Side-chain edits at the interface of an antibody Fv and a bacterial UPF0033 protein

The surface covered by the binder, an antibody Fv, is centred on a strand and an adjoining arginine-bearing turn of a bacterial UPF0033 domain-containing protein, and extends onto a nearby helix. All structures and effects on binding described here come from a structure prediction model, and none has been measured in a laboratory.

Target sequence: MTQGPKVVNPDKHIDCIGLFCPMPIVKTREAMREMVLGQVLEMLSDDPGSDPDMRVWAERSGNELLEVSRARAIYRFLVRKTR

Starting Fv: VH: EVQLVESGGGLVQPGGSLRLSCAASGFNFGLQIFNWVRQAPGKGLEWVGEIWNRFLKYTTHYAESVKGRFTISRDDSKNSLYLQMNSLKTEDTAVYYCAREDIWIETPDGQEPESFPWGQGTTVTVSS VL: DIVMTQTPLSLSVTPGQPASISCKSSQSRLSRLLDLLVNWVLQKPGQSPQRLIYEVSNRDSGVPDRFSGSGSGTDFTLKISRVEAEDVGVYYCMQSLNTITFGQGTKLEIK

The predicted pose of the binder on its target:
Amino acid sequence: MTQGPKVVNPDKHIDCIGLFCPMPIVKTREAMREMVLGQVLEMLSDDPGSDPDMRVWAERSGNELLEVSRARAIYRFLVRKTR
Amino acid sequence: EVQLVESGGGLVQPGGSLRLSCAASGFNFGLQIFNWVRQAPGKGLEWVGEIWNRFLKYTTHYAESVKGRFTISRDDSKNSLYLQMNSLKTEDTAVYYCAREDIWIETPDGQEPESFPWGQGTTVTVSS
Amino acid sequence: DIVMTQTPLSLSVTPGQPASISCKSSQSRLSRLLDLLVNWVLQKPGQSPQRLIYEVSNRDSGVPDRFSGSGSGTDFTLKISRVEAEDVGVYYCMQSLNTITFGQGTKLEIK
């Protein structure tokens, strides 16, 4: 059975819908502290500023941004903890 | 290939109930947001409702014209979307389409939103 | 609720001539942070609807380049630079950023 884009099952999920800059990034950092290397965080946000912020944060922190997706006004980020 | 196939339409009396199904194939069903859209004879397109995916907790929203009477559900293990229609009215007579909402996805390898066809529709006739 | 208003509701066009369809929304923003963006959908006779343009101006795969979308704020436009017989059908503008709202449709015919 062939599927579309690969499905990555996150190890931790945080819901930042209703929050705006800088809170989605703050929550992401907090969640990452509790995670083990190689685990994947899923973060949801309806703040469009989260798109550039998560890209910058992932680059600066050295963690791997696996996916950015958007449906309507909801952004979904998958980040692998690599640091 | 991407396919959405609606079924379950038919003739029903006012006040009756009907359950529509939408079978999906050719894409990752579990990541998608789905909509029901209808078109009354000779009329334009009308949104009926939506159901979000697992990571958005399968949240549903409905048009005011159907709220309280219609329920959208999905079964990701069967790649199927459902519309339960209760307390049907003659104004609910329409062709019903299921439609996948494209998700814009970007990965390190690059990706753009996929365009996909609507299903062929299933006809519901509510006859008084 | 957002209202999408299309003009004209019907067009009759000689093949090879341009066509233009207007879509006006009742509001320009969905929230403080989010502008309204529109899609364009075509329903050819006897067929299911199909998307042509997403997010104002981006053509879907396989859509001829004679179709173009533009606009901002509350005013959006679909243009066909040279109408062909295969373009016959009903065109809808829509927004899908907060539920889905369709315009009334514009019927394009060849004269």

Numbering runs sequentially along each chain, with binder residues labelled heavy or light. In the starting design, which is the first incumbent, the CDR-H3 backbone hydrogen-bonds to target Val68 and Arg70. Salt bridges join heavy Glu50 and Glu101 to target Arg72, heavy Glu106 to target Arg55, and light Glu55 to target Arg70. Each mutant is made from and compared with the incumbent, the best design so far, and replaces it only by improving on it.

The first mutant combines heavy Ile33Leu and Pro108Phe and is a poorer predicted binder. In the incumbent, heavy Ile33 grazes target Ala71 and heavy Pro108 rests against target Leu66. The mutant cannot be placed reliably on the target, so its contacts and the share of each edit are unknown.

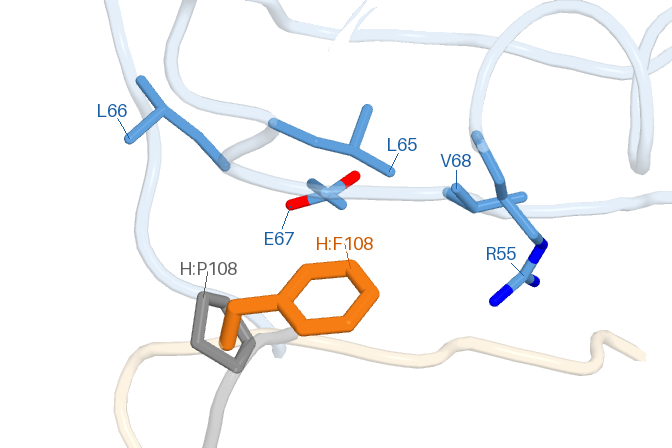
Heavy Pro108Phe, with the old side chain in gray, the new one in orange, and target Arg55 and Leu65 to Val68 in blue. Each close-up shows one of several predicted models, with close polar atoms joined by dashes; the text counts only contacts that most of the models share.

Heavy Asn35Tyr with heavy Glu106Tyr leaves predicted binding about the same. Heavy position 35 loses its hydrogen bond to target Arg72. Heavy Tyr106 gives up the salt bridge to target Arg55 but lies against that arginine and keeps the backbone bond to target Val68. This packing, or new contacts with target Gly4 and Pro5, may offset the losses.

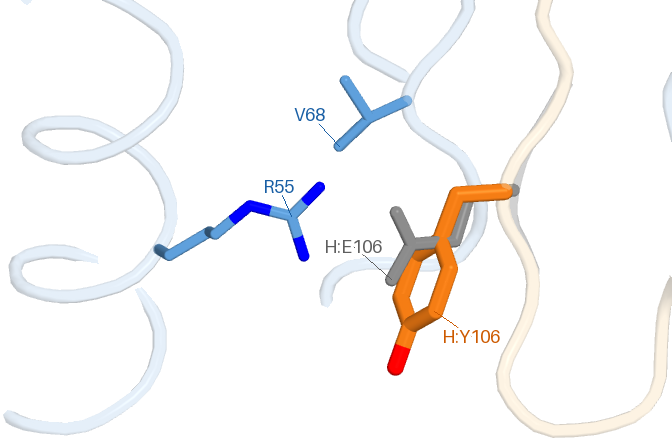
Heavy Glu106Tyr beside target Arg55 and Val68.

Heavy Phe55Tyr also makes little difference to predicted binding. The CDR-H2 phenylalanine contacts target Glu42, whereas the tyrosine hydrogen-bonds to target His13 and meets Asp15, Ile17 and Leu44. The pose shifts, however, and the light chain loses contacts with target Arg72 and Ala73, which plausibly cancels the local gain.

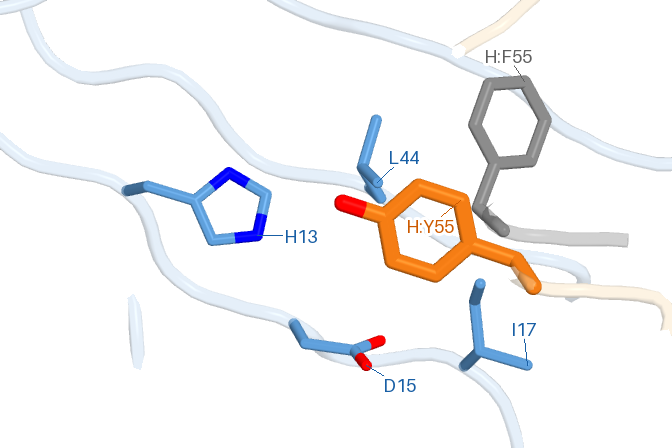
Heavy Phe55Tyr with target His13, Asp15, Ile17 and Leu44, the old binder overlaid on the new pose.

The mutant carrying heavy Ile105Thr and light Leu97Glu is a better predicted binder and becomes the incumbent. Heavy Thr105 still sits against target Glu67 and turns a packing contact with target Ser69 into a hydrogen bond. Light position 97 exchanges packing against target Arg72 for a salt bridge to target Arg70. Around target Arg72, heavy Trp52 makes contact while heavy Asn35 loses its hydrogen bond. Both edits bring polar groups to a polar surface, a likely source of the gain, but their effects cannot be separated.

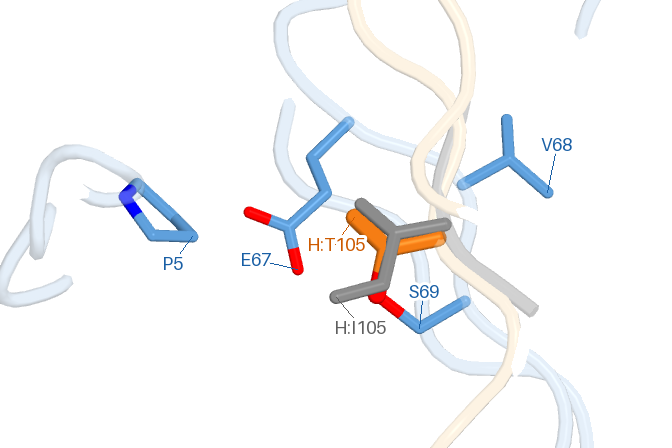
Heavy Ile105Thr among target Pro5, Glu67, Val68 and Ser69.

Heavy Glu106Val is predicted to impair binding and is discarded. Valine keeps the backbone bond to target Val68 and packs against target Val68, Ser69 and Tyr75, but only its backbone now bonds to target Arg55, and the pose shifts. Since tyrosine was tolerated here in a paired edit, the position may need a side chain long enough to engage that arginine, by either charge or packing.

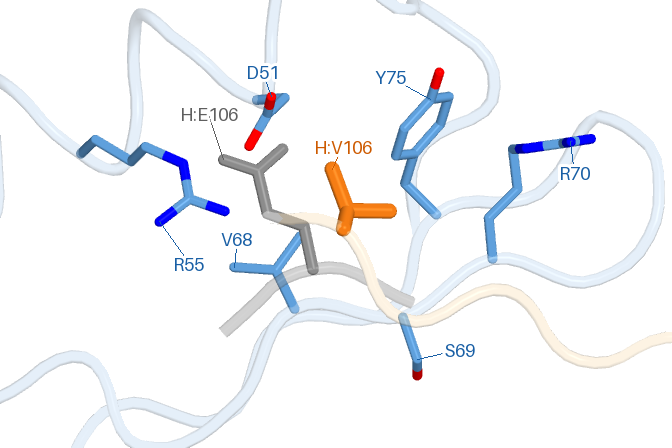
Heavy Glu106Val near target Arg55, Val68, Ser69 and Tyr75, the old binder overlaid on the new pose.

Heavy Glu101Asp gives a poorer predicted binder, so the incumbent stands. Both acids form a salt bridge with target Arg72, and the contacts do not explain the difference. Aspartate, shorter by a methylene group, may reach the arginine with less favorable geometry.

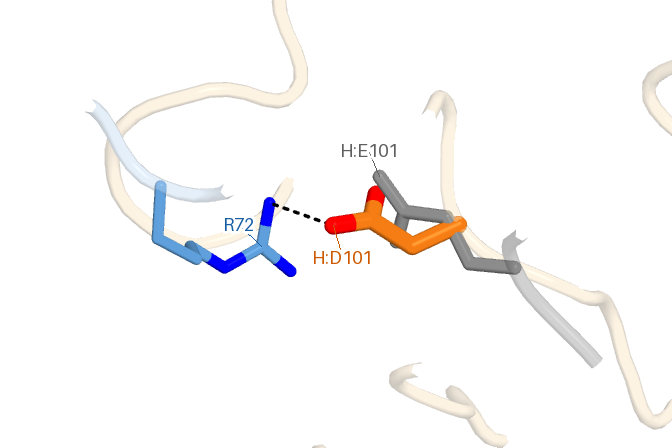
Heavy Glu101Asp facing target Arg72.

Together, heavy Pro108Ala and light Glu97Gln are predicted to impair binding, and neither is kept. Alanine retains little of the proline's contact with target Leu66. Glutamine, similar in size to glutamate but uncharged, loses the salt bridge to target Arg70 and only brushes target Arg72. Either loss could account for the result.

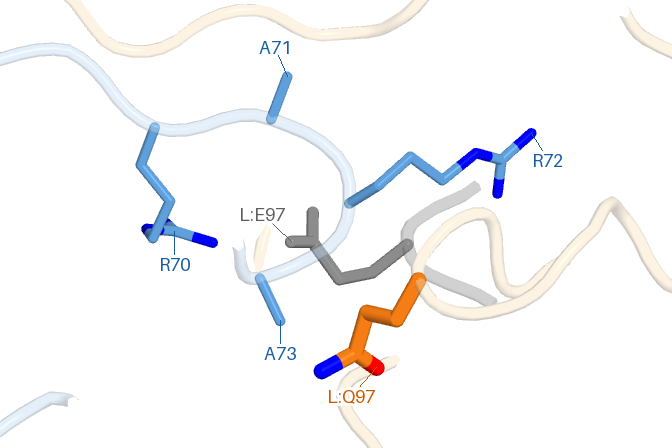
Light Glu97Gln alongside target Arg70, Ala71, Arg72 and Ala73.

Heavy Phe55Val with heavy Glu114Thr is predicted to improve binding, and both edits pass into the incumbent. Valine contacts target Leu44 and Arg76, as the phenylalanine does by this stage, while neither residue at heavy position 114 holds a steady contact. The gains appear elsewhere, as heavy Trp52 settles against target Ala71 and Ile74, and heavy Glu101 against target Arg72. A smaller side chain may let CDR-H2 seat more closely, although neither edit is tested alone.

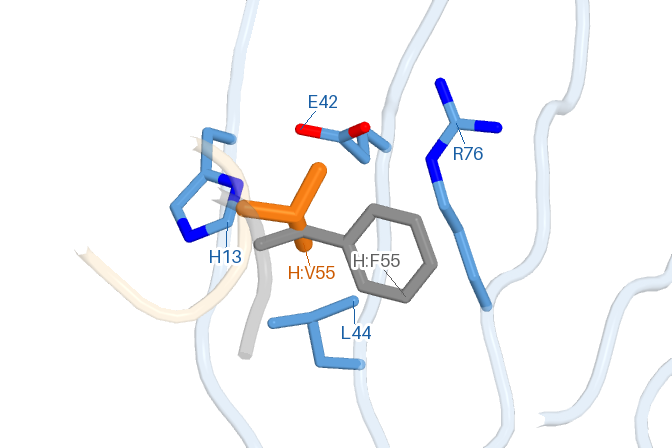
Heavy Phe55Val with target His13, Glu42, Leu44 and Arg76.

The mutant with heavy Trp104Asp and light Ile100Lys is a far poorer predicted binder and is dropped. In the incumbent, heavy Trp104 covers target Val68 and Ser69 and pairs its backbone with target Arg70, while light Ile100 just reaches target Arg72. No dependable pose emerges for the mutant. Removing the large ring and placing a lysine near an arginine are both plausible causes.

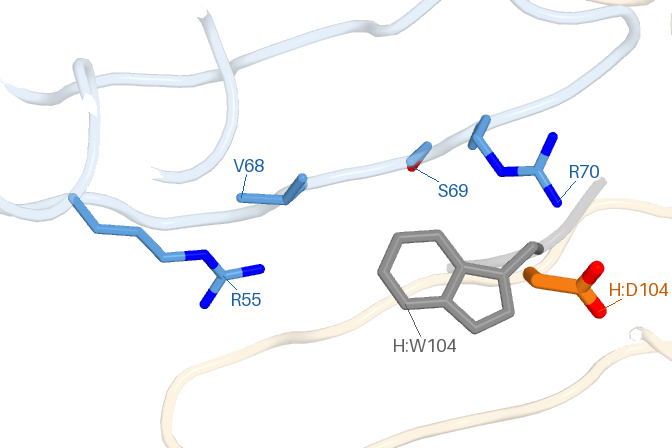
Heavy Trp104Asp with target Arg55, Val68, Ser69 and Arg70.

Heavy Gln32Tyr yields a better predicted binder, which takes over as the incumbent. The CDR-H1 glutamine has no lasting contact, and the tyrosine only skims target Gln3, Gly4 and Pro5. Nearby, heavy Asn28 gains packing with target Val7, and heavy Leu31 with target Pro5 and Val7, although CDR-H2 loses contacts with target Ala71, Arg72 and Arg76. The benefit may therefore be indirect, through a closer fit of CDR-H1 to the target's N-terminal segment.

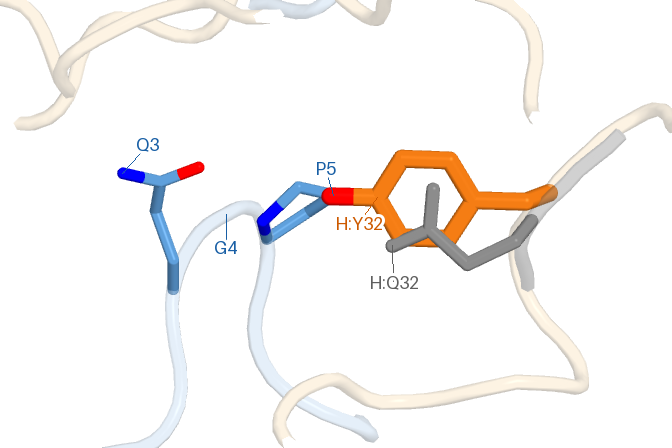
Heavy Gln32Tyr beside target Gln3, Gly4 and Pro5.

Pairing heavy Glu101Arg with heavy Pro113Gly is predicted to impair binding severely, and the incumbent is retained. The first edit puts a positive charge where an acid paired with target Arg72. The second replaces a proline that scarcely meets target Gln3 and may loosen CDR-H3. Charge repulsion is a reasonable inference, but the mutant's pose is too uncertain to confirm it.

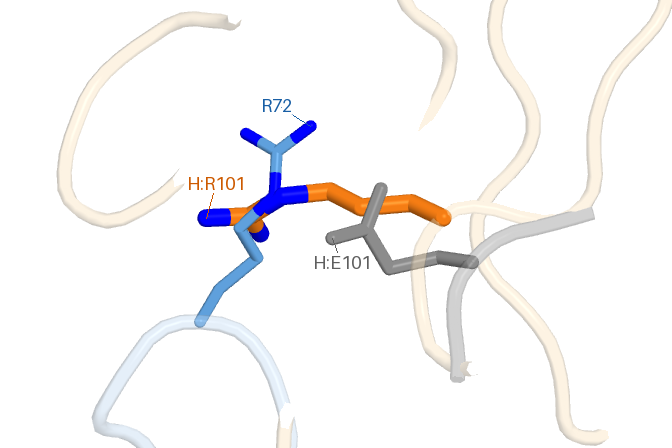
Heavy Glu101Arg with target Arg72, the mutant overlaid on the earlier design's pose.

Heavy Asn28Ser plus heavy Glu106Thr makes a much poorer predicted binder, which is set aside. Heavy Asn28 hydrogen-bonds to the backbone of target Pro5 and leans on target Val7, whereas serine hardly reaches either. Heavy Thr106 loses the salt bridge to target Arg55 and bonds instead to the backbone of target Val68. Like valine, threonine is short and branched, which fits the proposed need for reach, though both edits may contribute.

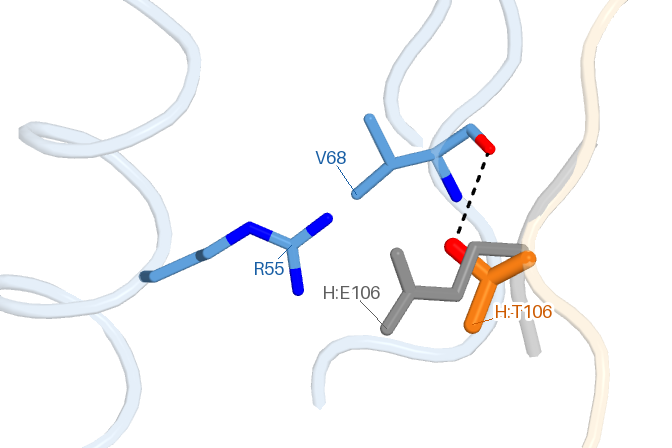
Heavy Glu106Thr beside target Arg55 and Val68.

With heavy Leu31Ser, predicted binding is essentially unchanged, and leucine stays. Serine keeps contact with target Pro5 and adds a hydrogen bond to its backbone. Heavy positions 28 and 31 both lose their packing with target Val7, while heavy Asn28 gains bonds to the backbone of target Gln3 and Gly4. Polar contacts appear to replace nonpolar ones about evenly.

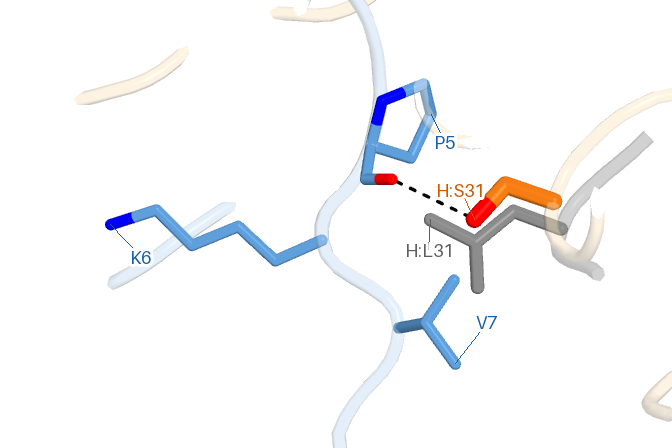
Heavy Leu31Ser along target Pro5, Lys6 and Val7.

Heavy Glu50Trp combined with heavy Glu106Thr is predicted to impair binding greatly and is not carried forward. Heavy Trp50 lies against target Arg72 and heavy Thr106 hydrogen-bonds to target Arg55, each in place of a salt bridge. Heavy Thr105 also loses its packing with target Glu67 and Ser69. These neutral contacts seem inadequate substitutes for the charged ones, but the cost of each edit is unresolved.

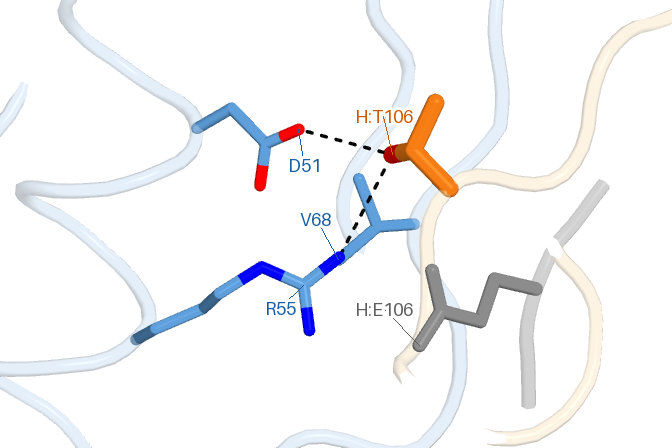
Heavy Glu106Thr with target Asp51, Arg55 and Val68, the old binder overlaid on the new pose.

The heavy Glu101Phe mutant is a far poorer predicted binder, leaving the incumbent in place. Glutamate both packs against target Arg72 and pairs with its charge, whereas phenylalanine finds no stable contact. New packing by heavy Leu56 and Trp104 does not compensate. Along with the aspartate result, this single edit suggests that both charge and length matter here.

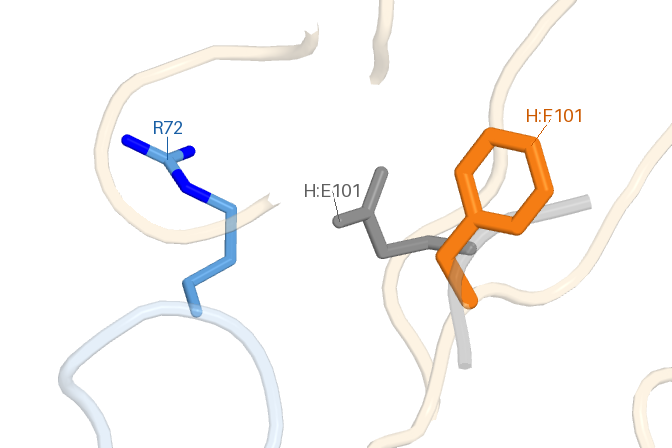
Heavy Glu101Phe with target Arg72.

The best design overall carries heavy Gln32Tyr, Phe55Val, Ile105Thr and Glu114Thr together with light Leu97Glu. It is a far better predicted binder than the starting Fv, and its interface is modelled with confidence.

Final Fv: VH: EVQLVESGGGLVQPGGSLRLSCAASGFNFGLYIFNWVRQAPGKGLEWVGEIWNRVLKYTTHYAESVKGRFTISRDDSKNSLYLQMNSLKTEDTAVYYCAREDIWTETPDGQEPTSFPWGQGTTVTVSS VL: DIVMTQTPLSLSVTPGQPASISCKSSQSRLSRLLDLLVNWVLQKPGQSPQRLIYEVSNRDSGVPDRFSGSGSGTDFTLKISRVEAEDVGVYYCMQSENTITFGQGTKLEIK

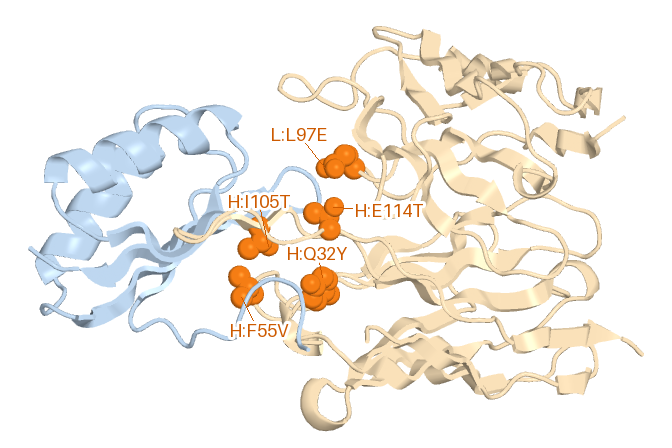
The final complex, with the target in pale blue, the binder in pale orange and side chains that differ from the start as orange spheres.

The predictions favor a binder that meets this target's arginines with acids: heavy Glu50 and Glu101 at target Arg72, light Glu55 and Glu97 at target Arg70, and heavy Glu106 at target Arg55. The evidence is clearest for heavy Glu101, where even aspartate falls short. At heavy position 106, a long side chain seems preferred, with tyrosine tolerated in one pairing.

Along target Leu66 to Arg70, the favored design pairs the CDR-H3 backbone with the target's and presents a large aromatic at heavy 104, a small hydroxyl-bearing residue at heavy 105 and proline at heavy 108. These preferences, like that for valine at heavy 55 against target Leu44, rest on paired edits. Near the target's N-terminus, tyrosine is favored over glutamine at heavy 32, while heavy 31 accepts leucine or serine. The predictions argue against replacing heavy Glu101, against short branched residues at heavy 106 and, less directly, against positive charge near target Arg72.